Reshaping a nanobody against an EthD domain-containing protein

The starting design is a 124-residue nanobody that sits against helices, a loop and a strand of its target, an EthD domain-containing protein from leotiomyceta. Every structure and outcome here is a model's prediction, and none comes from an experiment.

Target sequence: MASTTSPNTSQATVLYPNTDASTFDLEYYLKTHMPLVDEHWGPKGLKGWTITKYVTADGNEPKFSIAAVLTWESDAHALDALKSEAAKIVLGDIPKFSNVEPVVMLGSVIAAKGSMS

Starting nanobody: QVQLVESGGGLVQAGGSLRLSCAASERTSGIHNMGWFRQAPGKEREFVAAILGILNLADYADSVKGRFTISRDNNKNTISLQMNSLKPEDTAVYYCAANGGLGSLTDEEDADHWGQGTQVTVSS

Here is the predicted structure of the unmutated complex.
Amino acid sequence: MASTTSPNTSQATVLYPNTDASTFDLEYYLKTHMPLVDEHWGPKGLKGWTITKYVTADGNEPKFSIAAVLTWESDAHALDALKSEAAKIVLGDIPKFSNVEPVVMLGSVIAAKGSMS
Amino acid sequence: QVQLVESGGGLVQAGGSLRLSCAASERTSGIHNMGWFRQAPGKEREFVAAILGILNLADYADSVKGRFTISRDNNKNTISLQMNSLKPEDTAVYYCAANGGLGSLTDEEDADHWGQGTQVTVSS
Repeated sequence: MASTTSPNTSQATVLYPNTDASTFDLEYYLKTHMPLVDEHWGPKGLKGWTITKYVTADGNEPKFSIAAVLTWESDAHALDALKSEAAKIVLGDIPKFSNVEPVVMLGSVIAAKGSMS
Repeated sequence: QVQLVESGGGLVQAGGSLRLSCAASERTSGIHNMGWFRQAPGKEREFVAAILGILNLADYADSVKGRFTISRDNNKNTISLQMNSLKPEDTAVYYCAANGGLGSLTDEEDADHWGQGTQVTVSS
């Protein structure tokens, strides 16, 4: 089982709204922003992340275009990182790739199941 | 165009409590963080507390942790600062501040908007 999804870890879910006027620079996000996240929040208990690009389903646009799920050692680690000086750098970089503010939710992982044994 | 108006200041004895409020003149999409700074006579303005747009996280200066509580109302245009266990060193003019950033509001330079201030005096 990957250590990033164990029970009692915390996950920040970051959803970027998909609207008629929204833009998202995925290349910048993956090549520049996420390495910045690793640099500044890795030392503060960030254990890993996944990025999902949502699809158009049968002509229906998704409500969100991109999601990031960031896994932290604990709720305290995530909250401290979001309030830290490093957060000015990481969150201040968002306008470089998104013209919309993300929706952010934080929660504790209360169950997980590995895919294979 | 954003106007911040503080209220609730006054004179209180040490150990007492006081509640400050700050209202933004109108709802704006550009205000994410609101908070309080204070300035005692002869001192620089210092951070007290902020409530961030991200997750409504509260952040506090070490000197007030456990004694002060910041909150934001449901329409997000008013914040309050509940100040308990007040000390003479809490005597200052308290300023409401706000910005549109997503990060933080912990340095004076972060603020885009300032209120006119409300006096808090804590007597021994």

Numbering runs sequentially along each chain, without an antibody scheme, and residues are the binder's unless marked as the target's. In CDR2, I54 rests against target L91 and V104, L55 against target V104 and L106, and L57 against target L79 and L82. In CDR3, L102 meets target I94 and E101, while D107 and D110 form salt bridges with target K88. H32 of CDR1 hydrogen-bonds to target E101. This design is the first running best.

The first variant changes L to G at position 52, which grazes target L82 and K83, and L to N at 102, which lies against target I94 and E101. Do these mutations make a weaker binder? Yes, far weaker by prediction. No reliable pose emerges, but losing both leucines plausibly removes useful nonpolar surface.

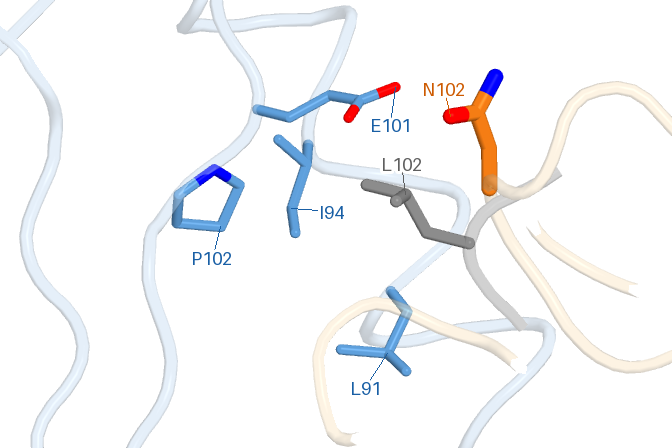
L to N at 102, overlaid on the earlier pose, with the old side chain gray, the new one orange and target L91, I94, E101 and P102 blue. In every panel, a dashed line is a polar contact in that particular model; some don't hold up in repeat predictions, and the text doesn't count them.

Next come S to P at position 29, D to M at 59, T to A at 106 and D to E at 110. S29 has no lasting contact, D59 leans on target K83, T106 brushes target E85 and K88, and D110 pairs with target K88. Will the binder engage more strongly? No, much less strongly in the model. Its placement is uncertain, so disturbed contacts with the target's lysines are only a possible cause.

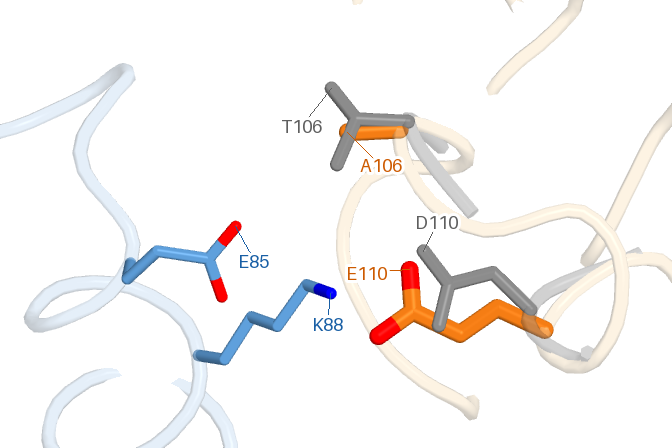
D to E at 110 and T to A at 106, overlaid on the earlier pose, with target E85 and K88.

Changing H to A at position 32 removes the side chain bonded to target E101, and T to D at 106 puts a charge near target E85 and K88. Does this bring about stronger binding? No, predicted binding weakens. With no dependable pose, a lost hydrogen bond and repulsion from target E85 both remain candidates.

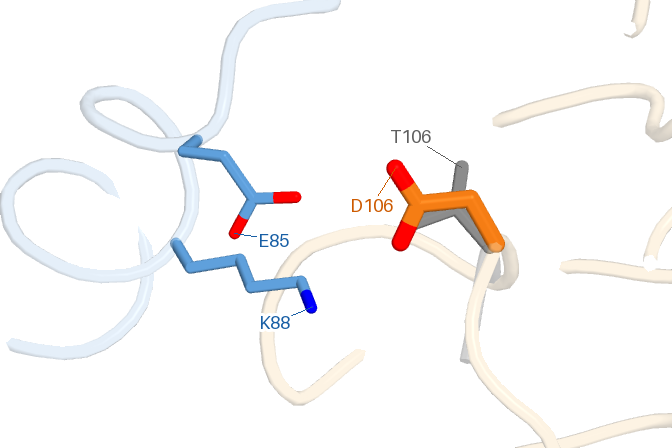
T to D at 106, overlaid on the earlier pose, with target E85 and K88.

Take I to T at position 54, L to W at 102 and G to S at 103. I54 contacts target L91 and V104, L102 contacts target I94 and E101, and G103 skims target A87 and L91. Is binding impaired? Yes, severely, the model predicts. The complex is poorly defined, though threonine may be too polar for the patch that I54 covers.

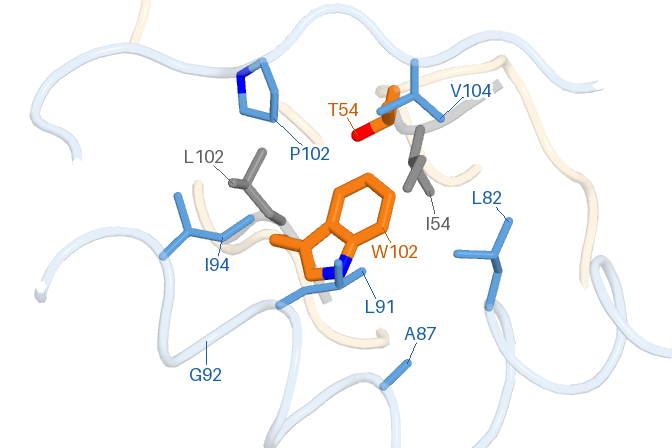
L to W at 102 and I to T at 54, overlaid on the earlier pose, with target residues including L91, I94 and V104.

Another variant has A to T at position 58, whose backbone hydrogen-bonds to target K83, and D to K at 107, which pairs with target K88 close to the like-charged target E85. Is it a poorer binder? No, it is predicted to be about equivalent, and is not kept. The backbone bond survives, as it needs no particular side chain, and K107 only just reaches target E85. Relief from repulsion may offset the lost salt bridge.

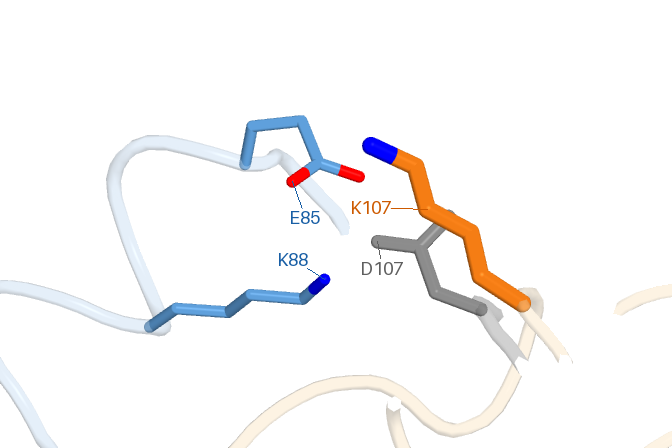
D to K at 107, with target E85 and K88.

Consider S to T at position 29, which has no stable contact, with T to G at 106 and D to S at 107, both beside target E85 and K88. True or false: the binder no longer binds as well as the running best. True, its computed binding is far poorer. No trustworthy pose explains this, but since the previous variant tolerates losing D107, a loop loosened by glycine is one possibility.

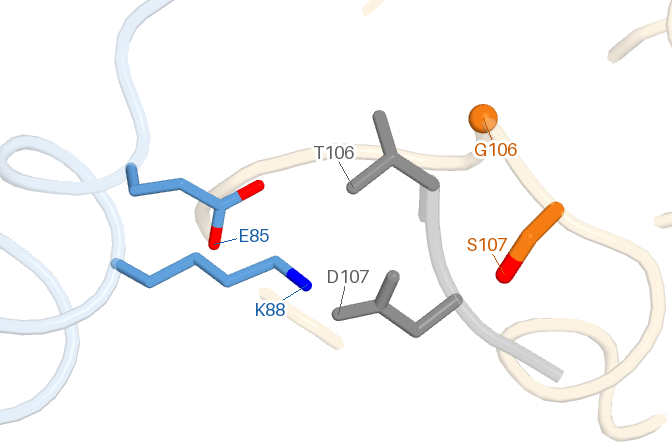
D to S at 107 and T to G at 106, with target E85 and K88.

Now the mutations are H to K at position 32, I to N at 54, L to I at 55 and E to A at 108. H32 bonds to target E101, I54 and L55 cover target L91, V104 and L106, and E108 has no regular partner. Do they make the binder weaker? Yes, much weaker in the prediction, so the starting design remains the running best. The pose is unresolved, but a polar residue at 54 is again a suspect.

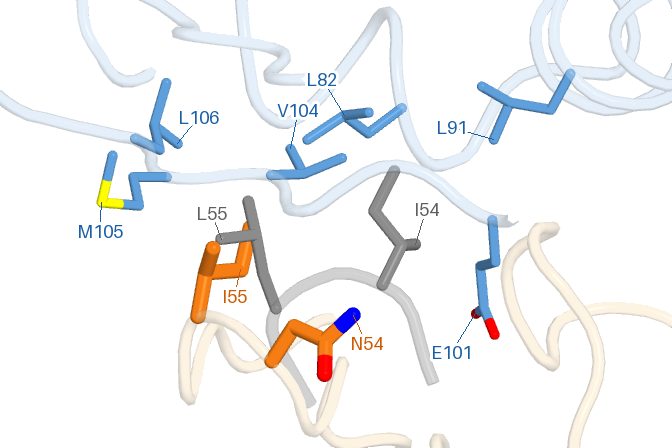
L to I at 55 and I to N at 54, with target residues including L91, V104 and L106.

The next variant combines L to M at position 52, L to V at 55, L to Y at 102 and S to L at 104. L52 grazes target L82 and K83, L55 meets target V104 and L106, L102 meets target I94 and E101, and S104 meets target K88. Will it engage more strongly? Yes, it is predicted to, and it becomes the running best.

M52 settles against target L91, V55 keeps the strand contacts, Y102 spreads over target L91, G92, I94 and P95, and L104 reaches target K83. I54 gains contact with target E101 and D59 a salt bridge to target K83, while the A58 hydrogen bond and D107 salt bridge disappear. Fuller coverage around target L91 may be the reason, though no single mutation can take the credit.

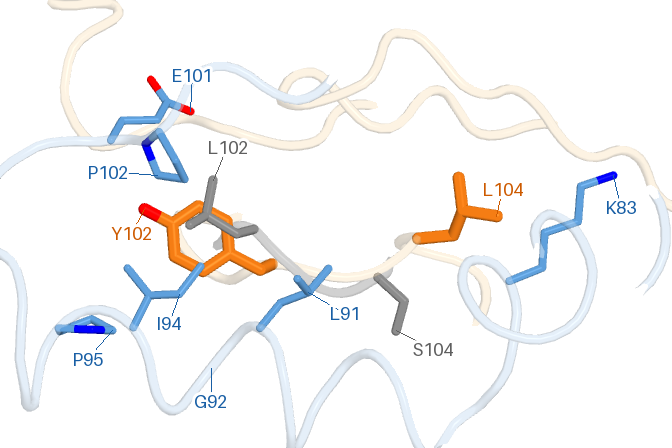
L to Y at 102 and S to L at 104, with target residues including K83, L91, G92, I94 and P95.

On this design come G to F at position 53, which lacks a lasting contact, and D to K at 107, which now only brushes target K88. Do they bring about stronger binding? Yes, stronger modelled binding results, and both are carried forward. K107 forms a salt bridge with target E85, a plausible source of the gain, although it made no such bridge in the earlier variant. F53 finds no stable partner but could affect the loop's shape.

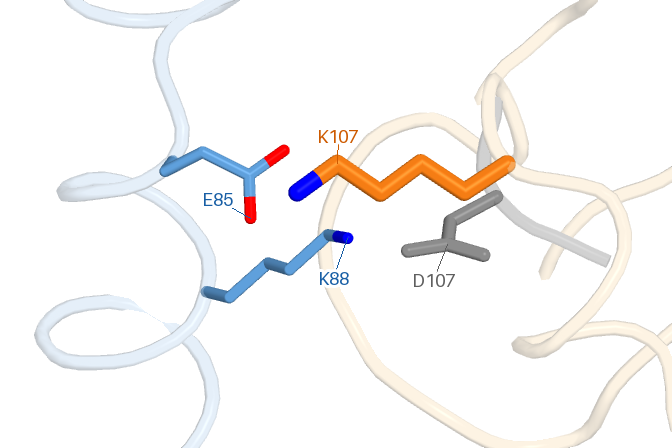
D to K at 107, with target E85 and K88.

Then come M to L at position 52, V to I at 55, G to H at 101 and Y to L at 102. M52 contacts target L91, V55 target V104 and L106, and Y102 target L91, G92 and P95, while G101 has no consistent partner. Is binding impaired? Yes, heavily, by prediction. L52 merely skims target L82 and L91, and L102 contacts target L91 and I94. I55 keeps the strand contacts and H101 adds none, so thinner coverage at 52 and 102 is a likely cause.

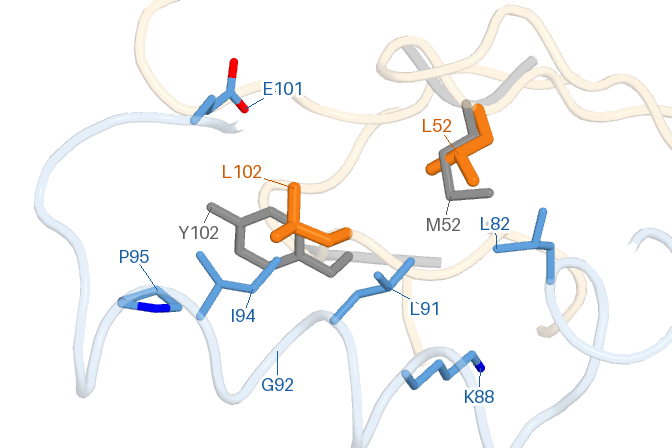
Y to L at 102 and M to L at 52, with target residues including L82, L91, G92, I94 and P95.

A CDR1 variant carries S to F at position 29, H to K at 32 and N to S at 33. Of these, only H32 keeps any contact, a faint one with target E101. Is it a poorer binder? No, it is predicted to be better, and becomes the running best. K32 still only grazes target E101, and F29 and S33 make no lasting contact, so the contacts do not explain the gain.

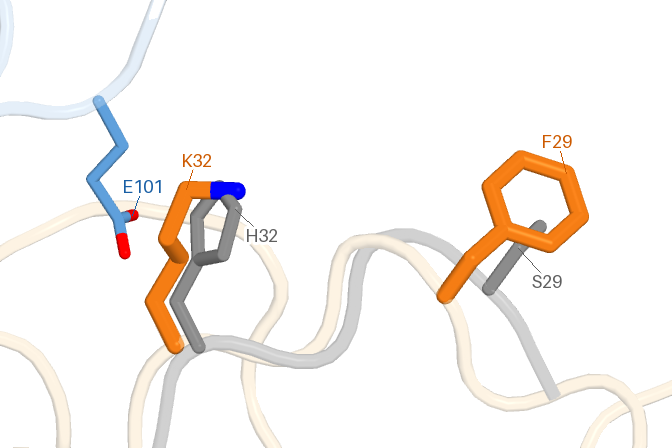
H to K at 32 and S to F at 29, with target E101.

Take V to I at position 55, A to T at 58, G to Q at 101 and Y to R at 102. V55 meets target V104 and L106, A58 brushes target K83, and G101 has no regular partner. Y102 now rests on target L91 and G92 and hydrogen-bonds to target E101. True or false: the binder no longer binds as well. False, it is expected to bind about as well, and the running best stays.

R102 lies along target L91 and P95 and forms a salt bridge with target E101. I55 retains only target V104, while T58 and Q101 add nothing. The new bridge may balance the losses, which include M52's contact with target L91 and I54's with target E101.

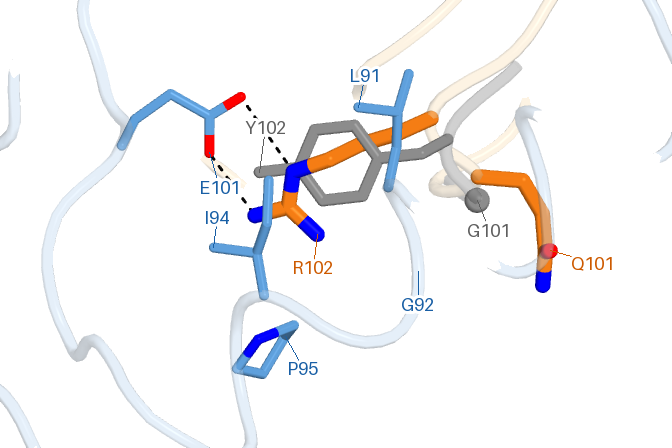
Y to R at 102 and G to Q at 101, with target L91, G92, I94, P95 and E101.

Another variant has I to Y at position 54, V to I at 55, and D to W at both 59 and 110. I54 and V55 cover target E101, P102, V104 and L106, while D59 and D110 pair with target K83 and K88 respectively. Does this make a weaker binder? Yes, far weaker in the model, with no settled pose. Tryptophan cannot form either salt bridge, and the added bulk may crowd the interface.

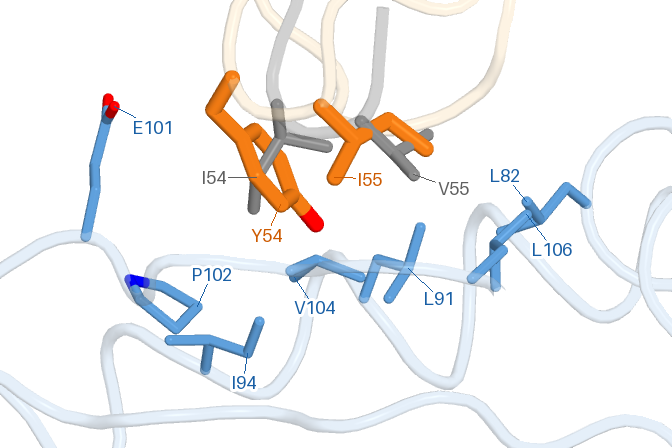
I to Y at 54 and V to I at 55, with target residues including E101, P102, V104 and L106.

Consider M to D at position 52, I to Y at 54, V to Y at 55 and Y to H at 102. Together the old residues cover target L91, G92, E101, P102, V104 and L106. Will the binder engage more strongly? No, predicted binding is much weaker. The model cannot place it reliably, but a charge beside target L91 and large rings against the strand could each be costly.

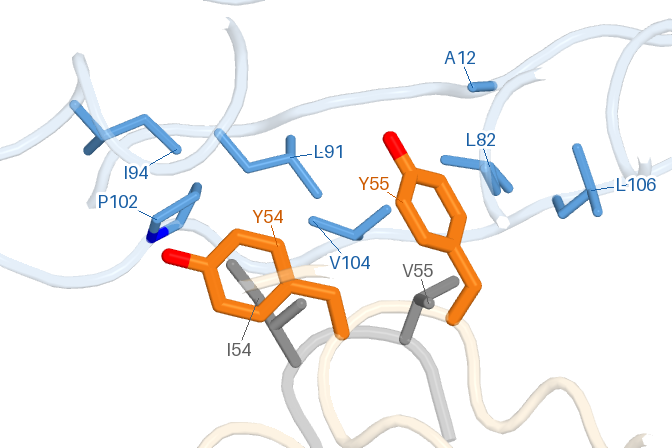
I to Y at 54 and V to Y at 55, with target residues including L91, P102, V104 and L106.

G to L at position 100 and L to I at 105 alter CDR3 residues with no sustained target contact. Do they bring about stronger binding? No, computed binding roughly matches the running best, and neither is kept. M52 gains target L82 and Y102 loses target G92, but neither new side chain engages the target, which probably explains the similar result.

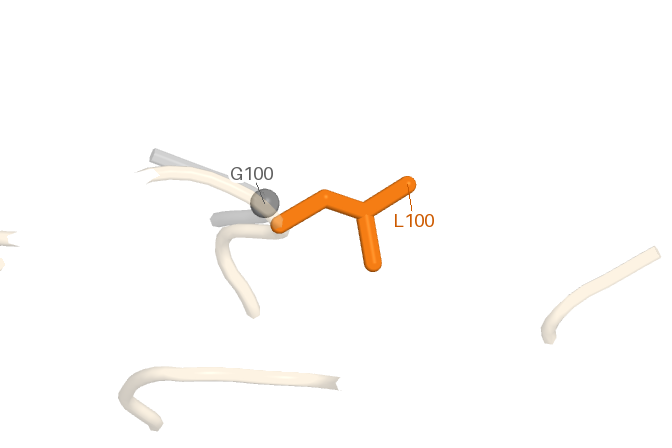
G to L at 100, with no target residue near enough to be drawn.

The overall best design carries F29, K32, S33, M52, F53, V55, Y102, L104 and K107. It is predicted to bind far better than the start, and its interface is modelled with confidence.

Final nanobody: QVQLVESGGGLVQAGGSLRLSCAASERTFGIKSMGWFRQAPGKEREFVAAIMFIVNLADYADSVKGRFTISRDNNKNTISLQMNSLKPEDTAVYYCAANGGYGLLTKEEDADHWGQGTQVTVSS

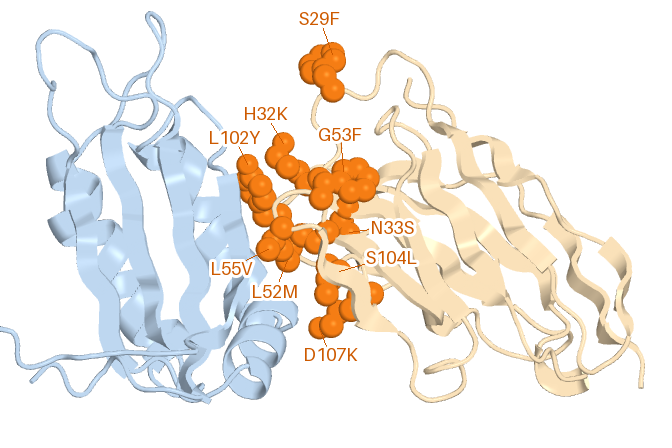
The final complex, with the target pale blue, the binder pale orange and side chains that differ from the start as orange spheres.

For this target, the predictions favor a nonpolar core of moderately sized side chains: methionine at 52 on target L91, isoleucine at 54 and valine at 55 along target P102, V104 and L106, and leucines at 57 and 104 by target K83. At 102 they favor a side chain that covers target L91 and offers a polar tip to target E101, as tyrosine and arginine both do. Around the core they favor complementary charges, with D59 facing target K83, K107 facing target E85 and D110 facing target K88.

Because the mutations come in groups, the warnings are inferences. The predictions disfavor variants with polar or bulky residues at 54, glycine or aspartate at 52, replacements for T106, or changes to both aspartates at 59 and 110.